The target is uL23, a protein of the large ribosomal subunit, from an unclassified Candidatus Gracilibacteria organism. The site spans a set of strands and a neighboring helix, where lysines mingle with hydrophobic side chains.

Target sequence: MRLFRILKKPITTEKTANLSLVKNAYVFEVSDDATKIDIKKAIKEIYGVEVDSVNVLHTREKFKYGRKKGMQLRKRSSKKAYVTLKDAKATLDFTITK

The starting design is a helical minibinder of 84 residues: SPEEEIEYILYEISDIAERLIEKVEGSDPEAAREVREAVRLAENGNPDAALEIILEIEDRTSDEEVRDLAIKIIILLIDLIMVQ

Co-folded model of the target and the binder:
Amino acid sequence: MRLFRILKKPITTEKTANLSLVKNAYVFEVSDDATKIDIKKAIKEIYGVEVDSVNVLHTREKFKYGRKKGMQLRKRSSKKAYVTLKDAKATLDFTITK
Amino acid sequence: SPEEEIEYILYEISDIAERLIEKVEGSDPEAAREVREAVRLAENGNPDAALEIILEIEDRTSDEEVRDLAIKIIILLIDLIMVQ
Repeated sequence: MRLFRILKKPITTEKTANLSLVKNAYVFEVSDDATKIDIKKAIKEIYGVEVDSVNVLHTREKFKYGRKKGMQLRKRSSKKAYVTLKDAKATLDFTITK
Repeated sequence: SPEEEIEYILYEISDIAERLIEKVEGSDPEAAREVREAVRLAENGNPDAALEIILEIEDRTSDEEVRDLAIKIIILLIDLIMVQ
């Protein structure tokens, strides 16, 4: 299994940085076919940390009906994962790329 | 457009929040009130304040269905923050 295929990108901003400090939790965009097990494995292999839990939200493609010329792609499908770490002191280093 | 994306995200938050409220209002009416407040805050352009409320609910609940619904709202609130 290709680990970079599973984790697409972290979802981080200065506004959400406190989430990782207070809750030891992170949000990632992940592959649509990724399972919770795939995500745990990918994080362990890429970042070297143990995952406590993964919760996913999968949004389907959305089309806006334009009433005149039919459907227009409004939002692509995406899958996001809310990931908590077992070690409260562990952090993810997003500068790691492989 | 960003305005249409915001409307969509708010609709999804409201939909999931209704399910969360239905789950808790009989056993934890304070949580139901807090979820309603979080929705109001998000709709009024205060998604950071809404996020803090839902994070506290997620942290304190022992009900896995409540936790799952709360986490879905958390993800959507982060999307809302990023789009604004």

Binder helix 4 lies across target L57, K80 and Y82, helix 3 meets target L19 and K23, and helix 1 reaches target K62, R74 and K75. Each mutant is made from and compared with the parent, meaning the best design so far. All structures and outcomes here are computed predictions, not laboratory measurements.

The first mutant carries D68T in helix 4, where the aspartate only grazes target N55. The substitution is predicted to be neutral for affinity. Threonine makes the same faint contact, suggesting that little depends on this side chain, and the parent stays.

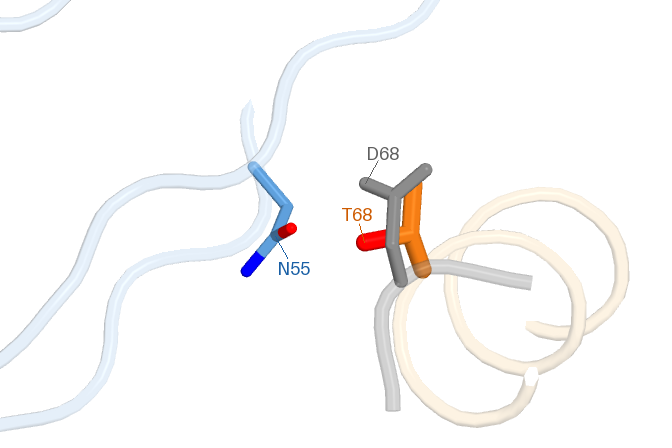
D68T beside target N55, with the old side chain in gray, the new one in orange and the target in blue. Here and below, any dashes link polar atoms that lie close in one sampled model; the text follows the consensus of the predictions, so the two can differ.

Y8M and I81M come together. Binder Y8, in helix 1, rests on target K62 and K75, while I81, in helix 4, rests on target K15. Binding is expected to get neither stronger nor weaker, so the pair is not kept. The pose shifts, with M8 against target R74 and M81 still on K15, perhaps trading one set of contacts for an equivalent one.

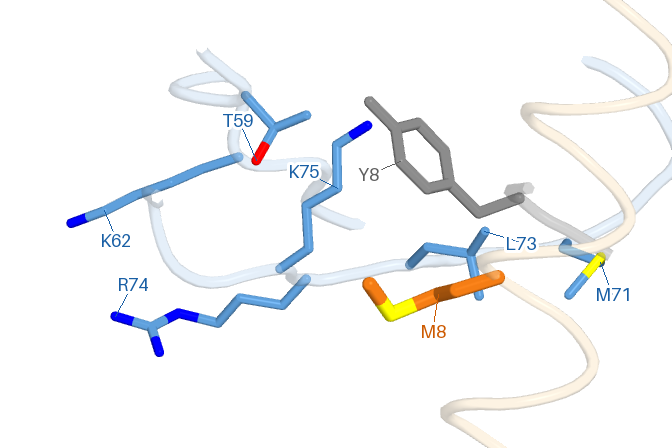
Y8M among target residues including K62, R74 and K75.

K72S shortens a helix 4 lysine that leans on target L57. It leaves the binder's predicted hold tighter, and this mutant becomes the parent. Serine hardly reaches L57, but binder D48 gains packing and a salt bridge with target K15. Shedding a long, positive side chain may help the binder settle onto a lysine-rich surface.

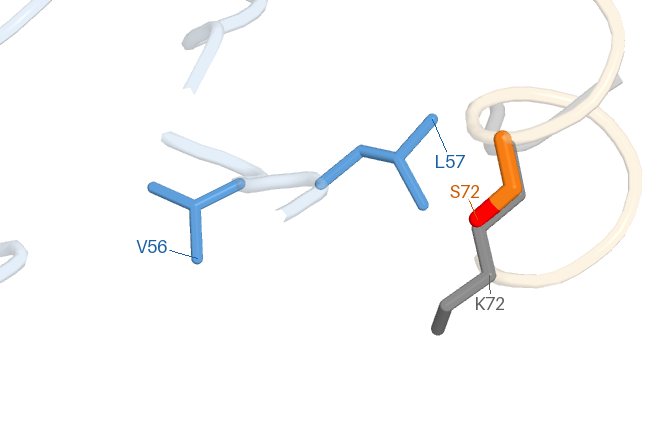
K72S beside target V56 and L57.

The next mutant pairs Y8F with I74R, changing the tyrosine on target K62 and K75 and a helix 4 isoleucine on target Y82. The pair sharply reduces predicted affinity and is dropped. No reliable bound arrangement emerges, so contacts cannot explain the loss, though an added positive charge plausibly suits this site poorly.

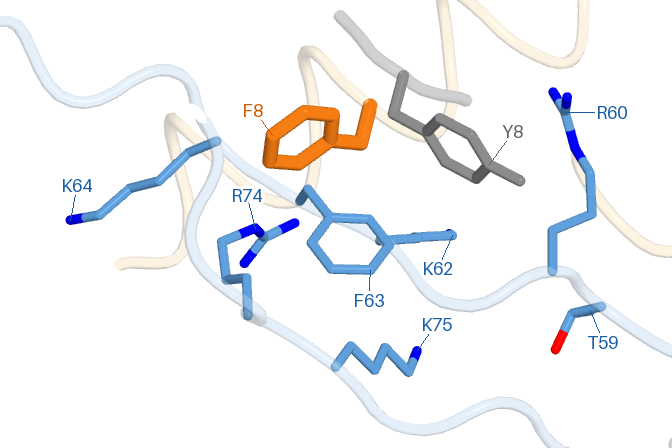
Y8F with nearby target residues including K62, K64, R74 and K75.

I75M and I81D both alter helix 4, where I75 sits against target L57, K80 and Y82, and I81 against target K15. The expected effect is much stronger binding, and both are carried forward. M75 keeps the old partners and adds target V27 and V56. D81 only brushes K15, which binder L51 now contacts, while a few contacts elsewhere disappear. Either methionine's reach or the negative charge near a lysine could be responsible.

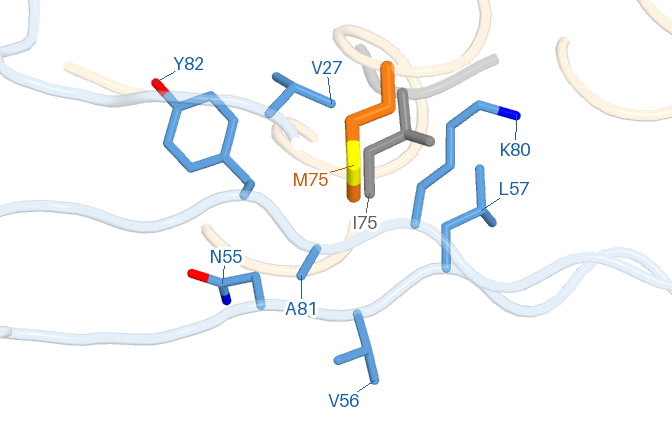
I75M among target residues including V27, V56, L57, K80 and Y82.

Also in helix 4, S72L replaces a serine that skims target V56 and L57, and D79Y replaces an aspartate salt-bridged to target K80. Together they leave the modelled hold far looser, and the parent stands. The binder cannot be placed with confidence. Losing the charge pair, adding bulk, or both might be the cause.

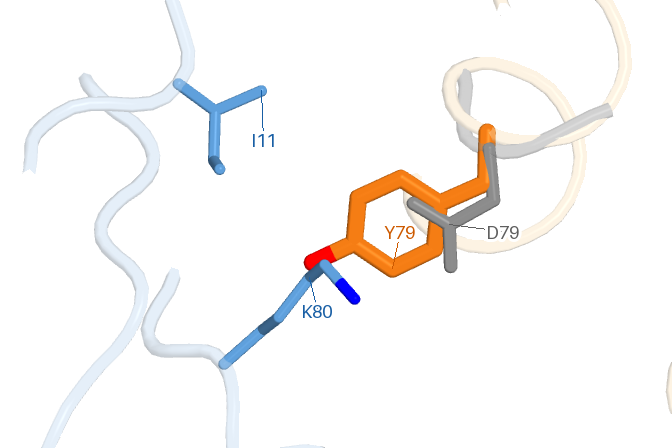
D79Y near target I11 and K80, with the mutant laid onto the parent's pose.

Y8F returns, now with E12D in helix 1. In this parent Y8 contacts target K62 and R74, and E12 scarcely reaches target T59. The substitutions enhance predicted affinity, and both join the parent. F8 nestles among target K62, K64, R74 and K75, D12 forms a salt bridge with K62, and binder E4 gains one with K64. The ring may suit the hydrocarbon stems of these basic residues while the acids meet their charged tips, although neither substitution is tested alone.

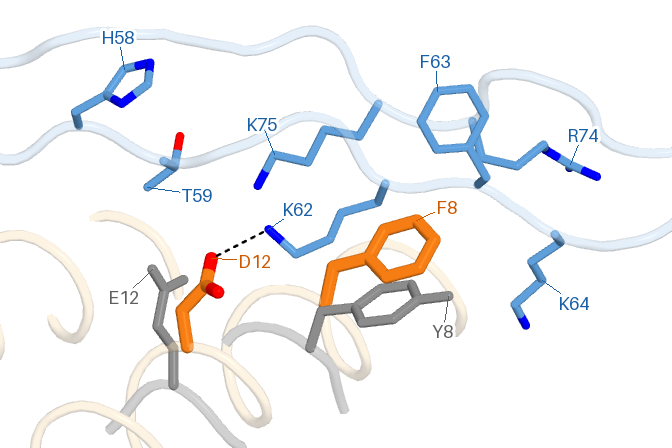
Y8F and E12D with target residues including T59, K62, K64, R74 and K75.

M75I restores isoleucine where methionine touches target V27, L57, K80 and Y82. Binding is expected to be about as strong as before, so M75 stays. Isoleucine gives up V27 at no evident cost, which suggests that I81D supplied much of the earlier joint gain.

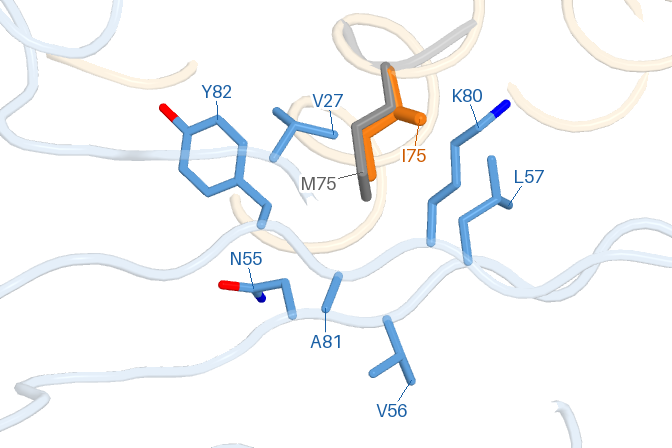
M75I among target residues including V27, L57, K80 and Y82.

E4Q removes a helix 1 charge paired with target K64 and R74, while I78F enlarges a helix 4 residue lying on target T16. The computed hold becomes much looser, and the mutant is discarded. Q4 still touches R74 but loses the salt bridges, and F78 spreads over target K15, T16, L19 and V27. The lost charge pairs may outweigh the extra contact, or the ring may crowd the site.

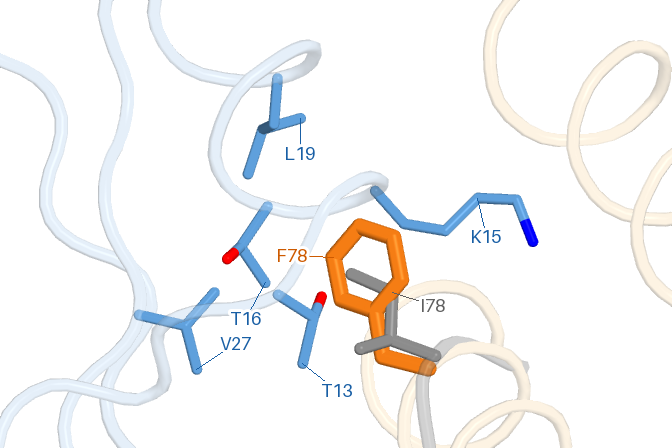
I78F among target T13, K15, T16, L19 and V27.

Y11D and D81I change two lightly engaged residues: Y11 in helix 1 grazes target K62, and D81 grazes target K15. The pair reduces predicted affinity and is not kept. D11 finds no stable partner, while I81 lies against K15 again. The loss despite added packing fits a preference for negative charge at binder position 81, though removing the tyrosine may also matter.

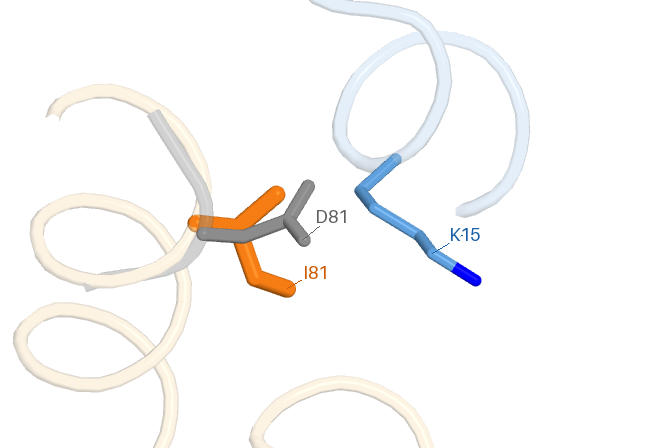
D81I beside target K15.

E5W and D59Q each replace a salt-bridging acid, E5 in helix 1 facing target K75 and D59 in helix 3 facing target K23. The predicted effect is weaker binding, so the parent remains. W5 lies against K75 and Q59 hydrogen-bonds to K23, while binder E4 and E7 lose contacts with target K64. Neutral contacts apparently fail to make up for at least one of the charge pairs.

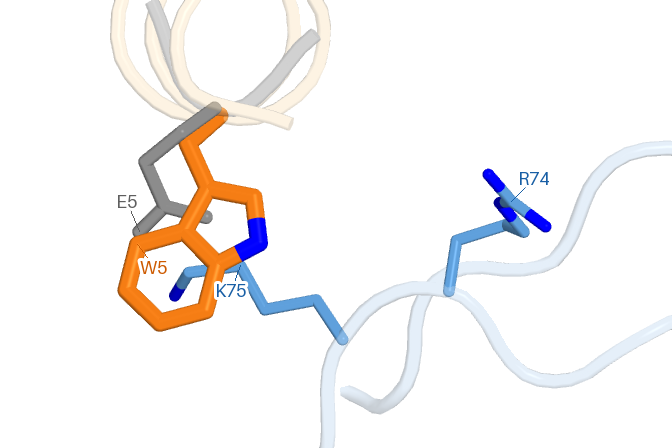
E5W beside target R74 and K75.

D12Q and D81S neutralize the aspartate paired with target K62 and the one at the edge of target K15. They leave the predicted hold far looser and are set aside. Q12 only skims target T59 and R60, S81 has no lasting contact, and binder E4 loses its bridge to target K64. Reduced attraction to the positive surface is a plausible reason.

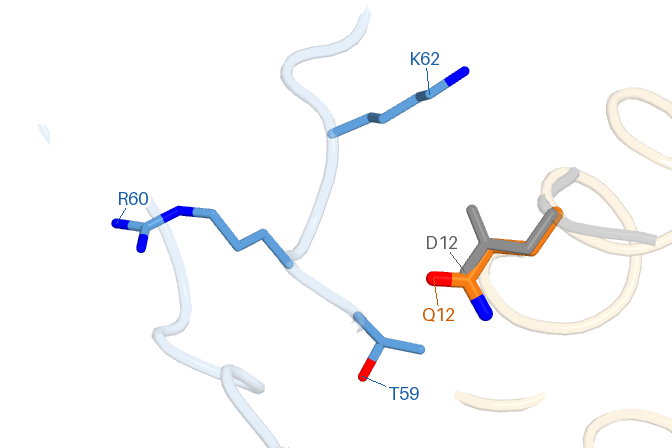
D12Q near target T59, R60 and K62.

D12Q next appears with F8W, altering both the bridge to target K62 and the ring among target K62, K64, R74 and K75. This pair lowers computed affinity, leaving the parent in place. W8 contacts target R60 and K62 and hydrogen-bonds to the R60 backbone, Q12 barely reaches target T59, and binder E4 and E5 lose packing. Both mutants containing D12Q fare worse, pointing to a role for the aspartate without isolating it.

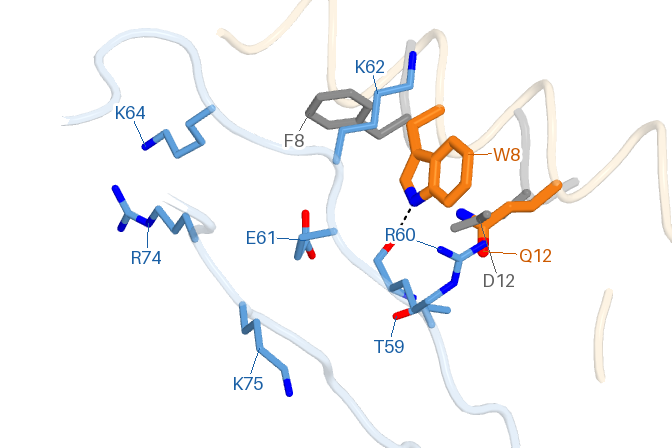
F8W and D12Q with target residues including T59, R60, K62 and R74.

I71M changes a helix 4 isoleucine seated on target N55 and Y82. Binding is predicted to get much weaker, so isoleucine stays. Methionine keeps the same partners, and binder D68 and S72 even gain hydrogen bonds to N55, so the contacts do not explain the result. The stiffer, branched side chain may simply fit better.

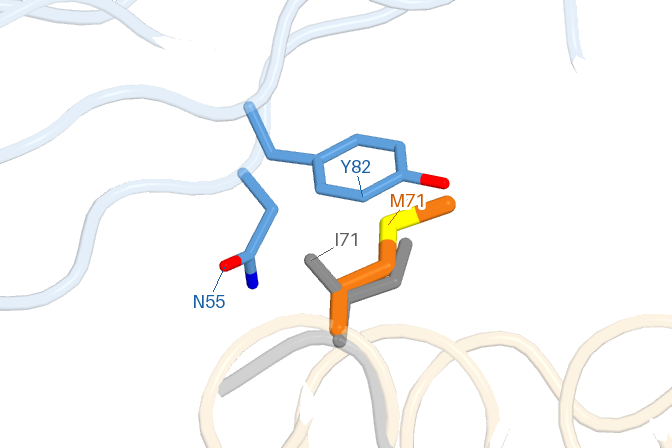
I71M beside target N55 and Y82.

D59H replaces an acid bridged to target K23, and I78V trims the residue on target T16. The modelled hold stays about as it was, and neither is adopted. H59 barely meets K23, while V78 maintains the T16 contact. The lost bridge may be dispensable because binder E58 also pairs with that lysine.

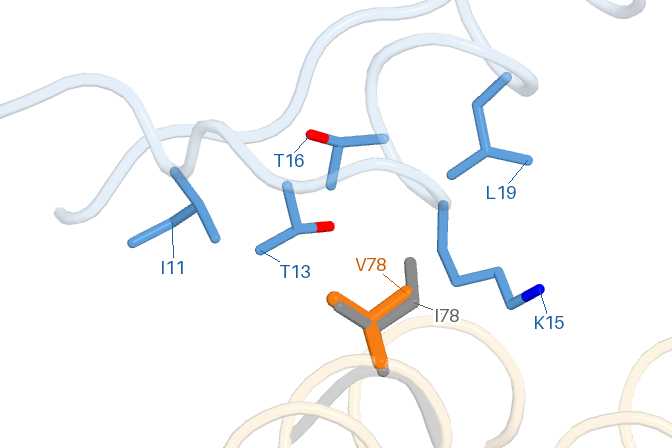
I78V among target I11, T13, K15, T16 and L19.

E58D shortens that other helix 3 partner of target K23. The substitution is neutral for predicted affinity, and the parent is unchanged. Aspartate preserves the salt bridge, so either length seems to serve.

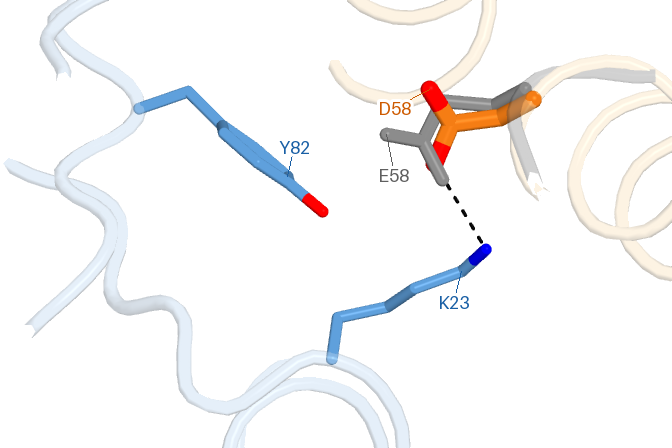
E58D near target K23 and Y82.

The best design overall carries Y8F, E12D, K72S, I75M and I81D. Its modelled interface is confident, and it is predicted to bind far better than the starting design.

Final sequence: SPEEEIEFILYDISDIAERLIEKVEGSDPEAAREVREAVRLAENGNPDAALEIILEIEDRTSDEEVRDLAISIIMLLIDLDMVQ

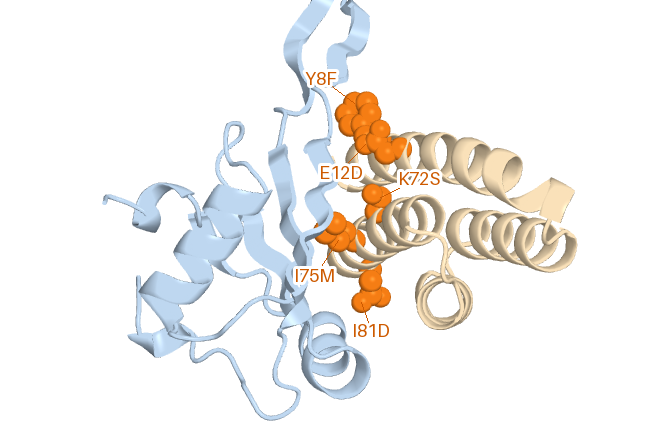
The final complex, with the target in pale blue, the binder in pale orange and the side chains that differ from the start as orange spheres.

For this target, the predictions favor a hydrophobic face on helix 4 surrounded by acids. Binder position 71 prefers isoleucine to methionine against target N55 and Y82. Position 75 accepts either over target L57, K80 and Y82, and position 78 appears to take isoleucine or valine on target T16. At position 72, serine does better than lysine.

On helix 1, the favored arrangement is binder F8 among the target's basic side chains, with E4, E5, E7 and D12 supplying salt bridges around it. Elsewhere, binder D79 pairs with target K80, and D48 and D81 sit by target K15. The acids facing target K23 seem more forgiving.

The predictions argue against stripping acids from helix 1 or position 81, placing arginine at 74, or adding bulk at 72, 78 and 79 or tryptophan at 8. Those cautions come from paired substitutions, so each one's share of the predicted loss remains uncertain.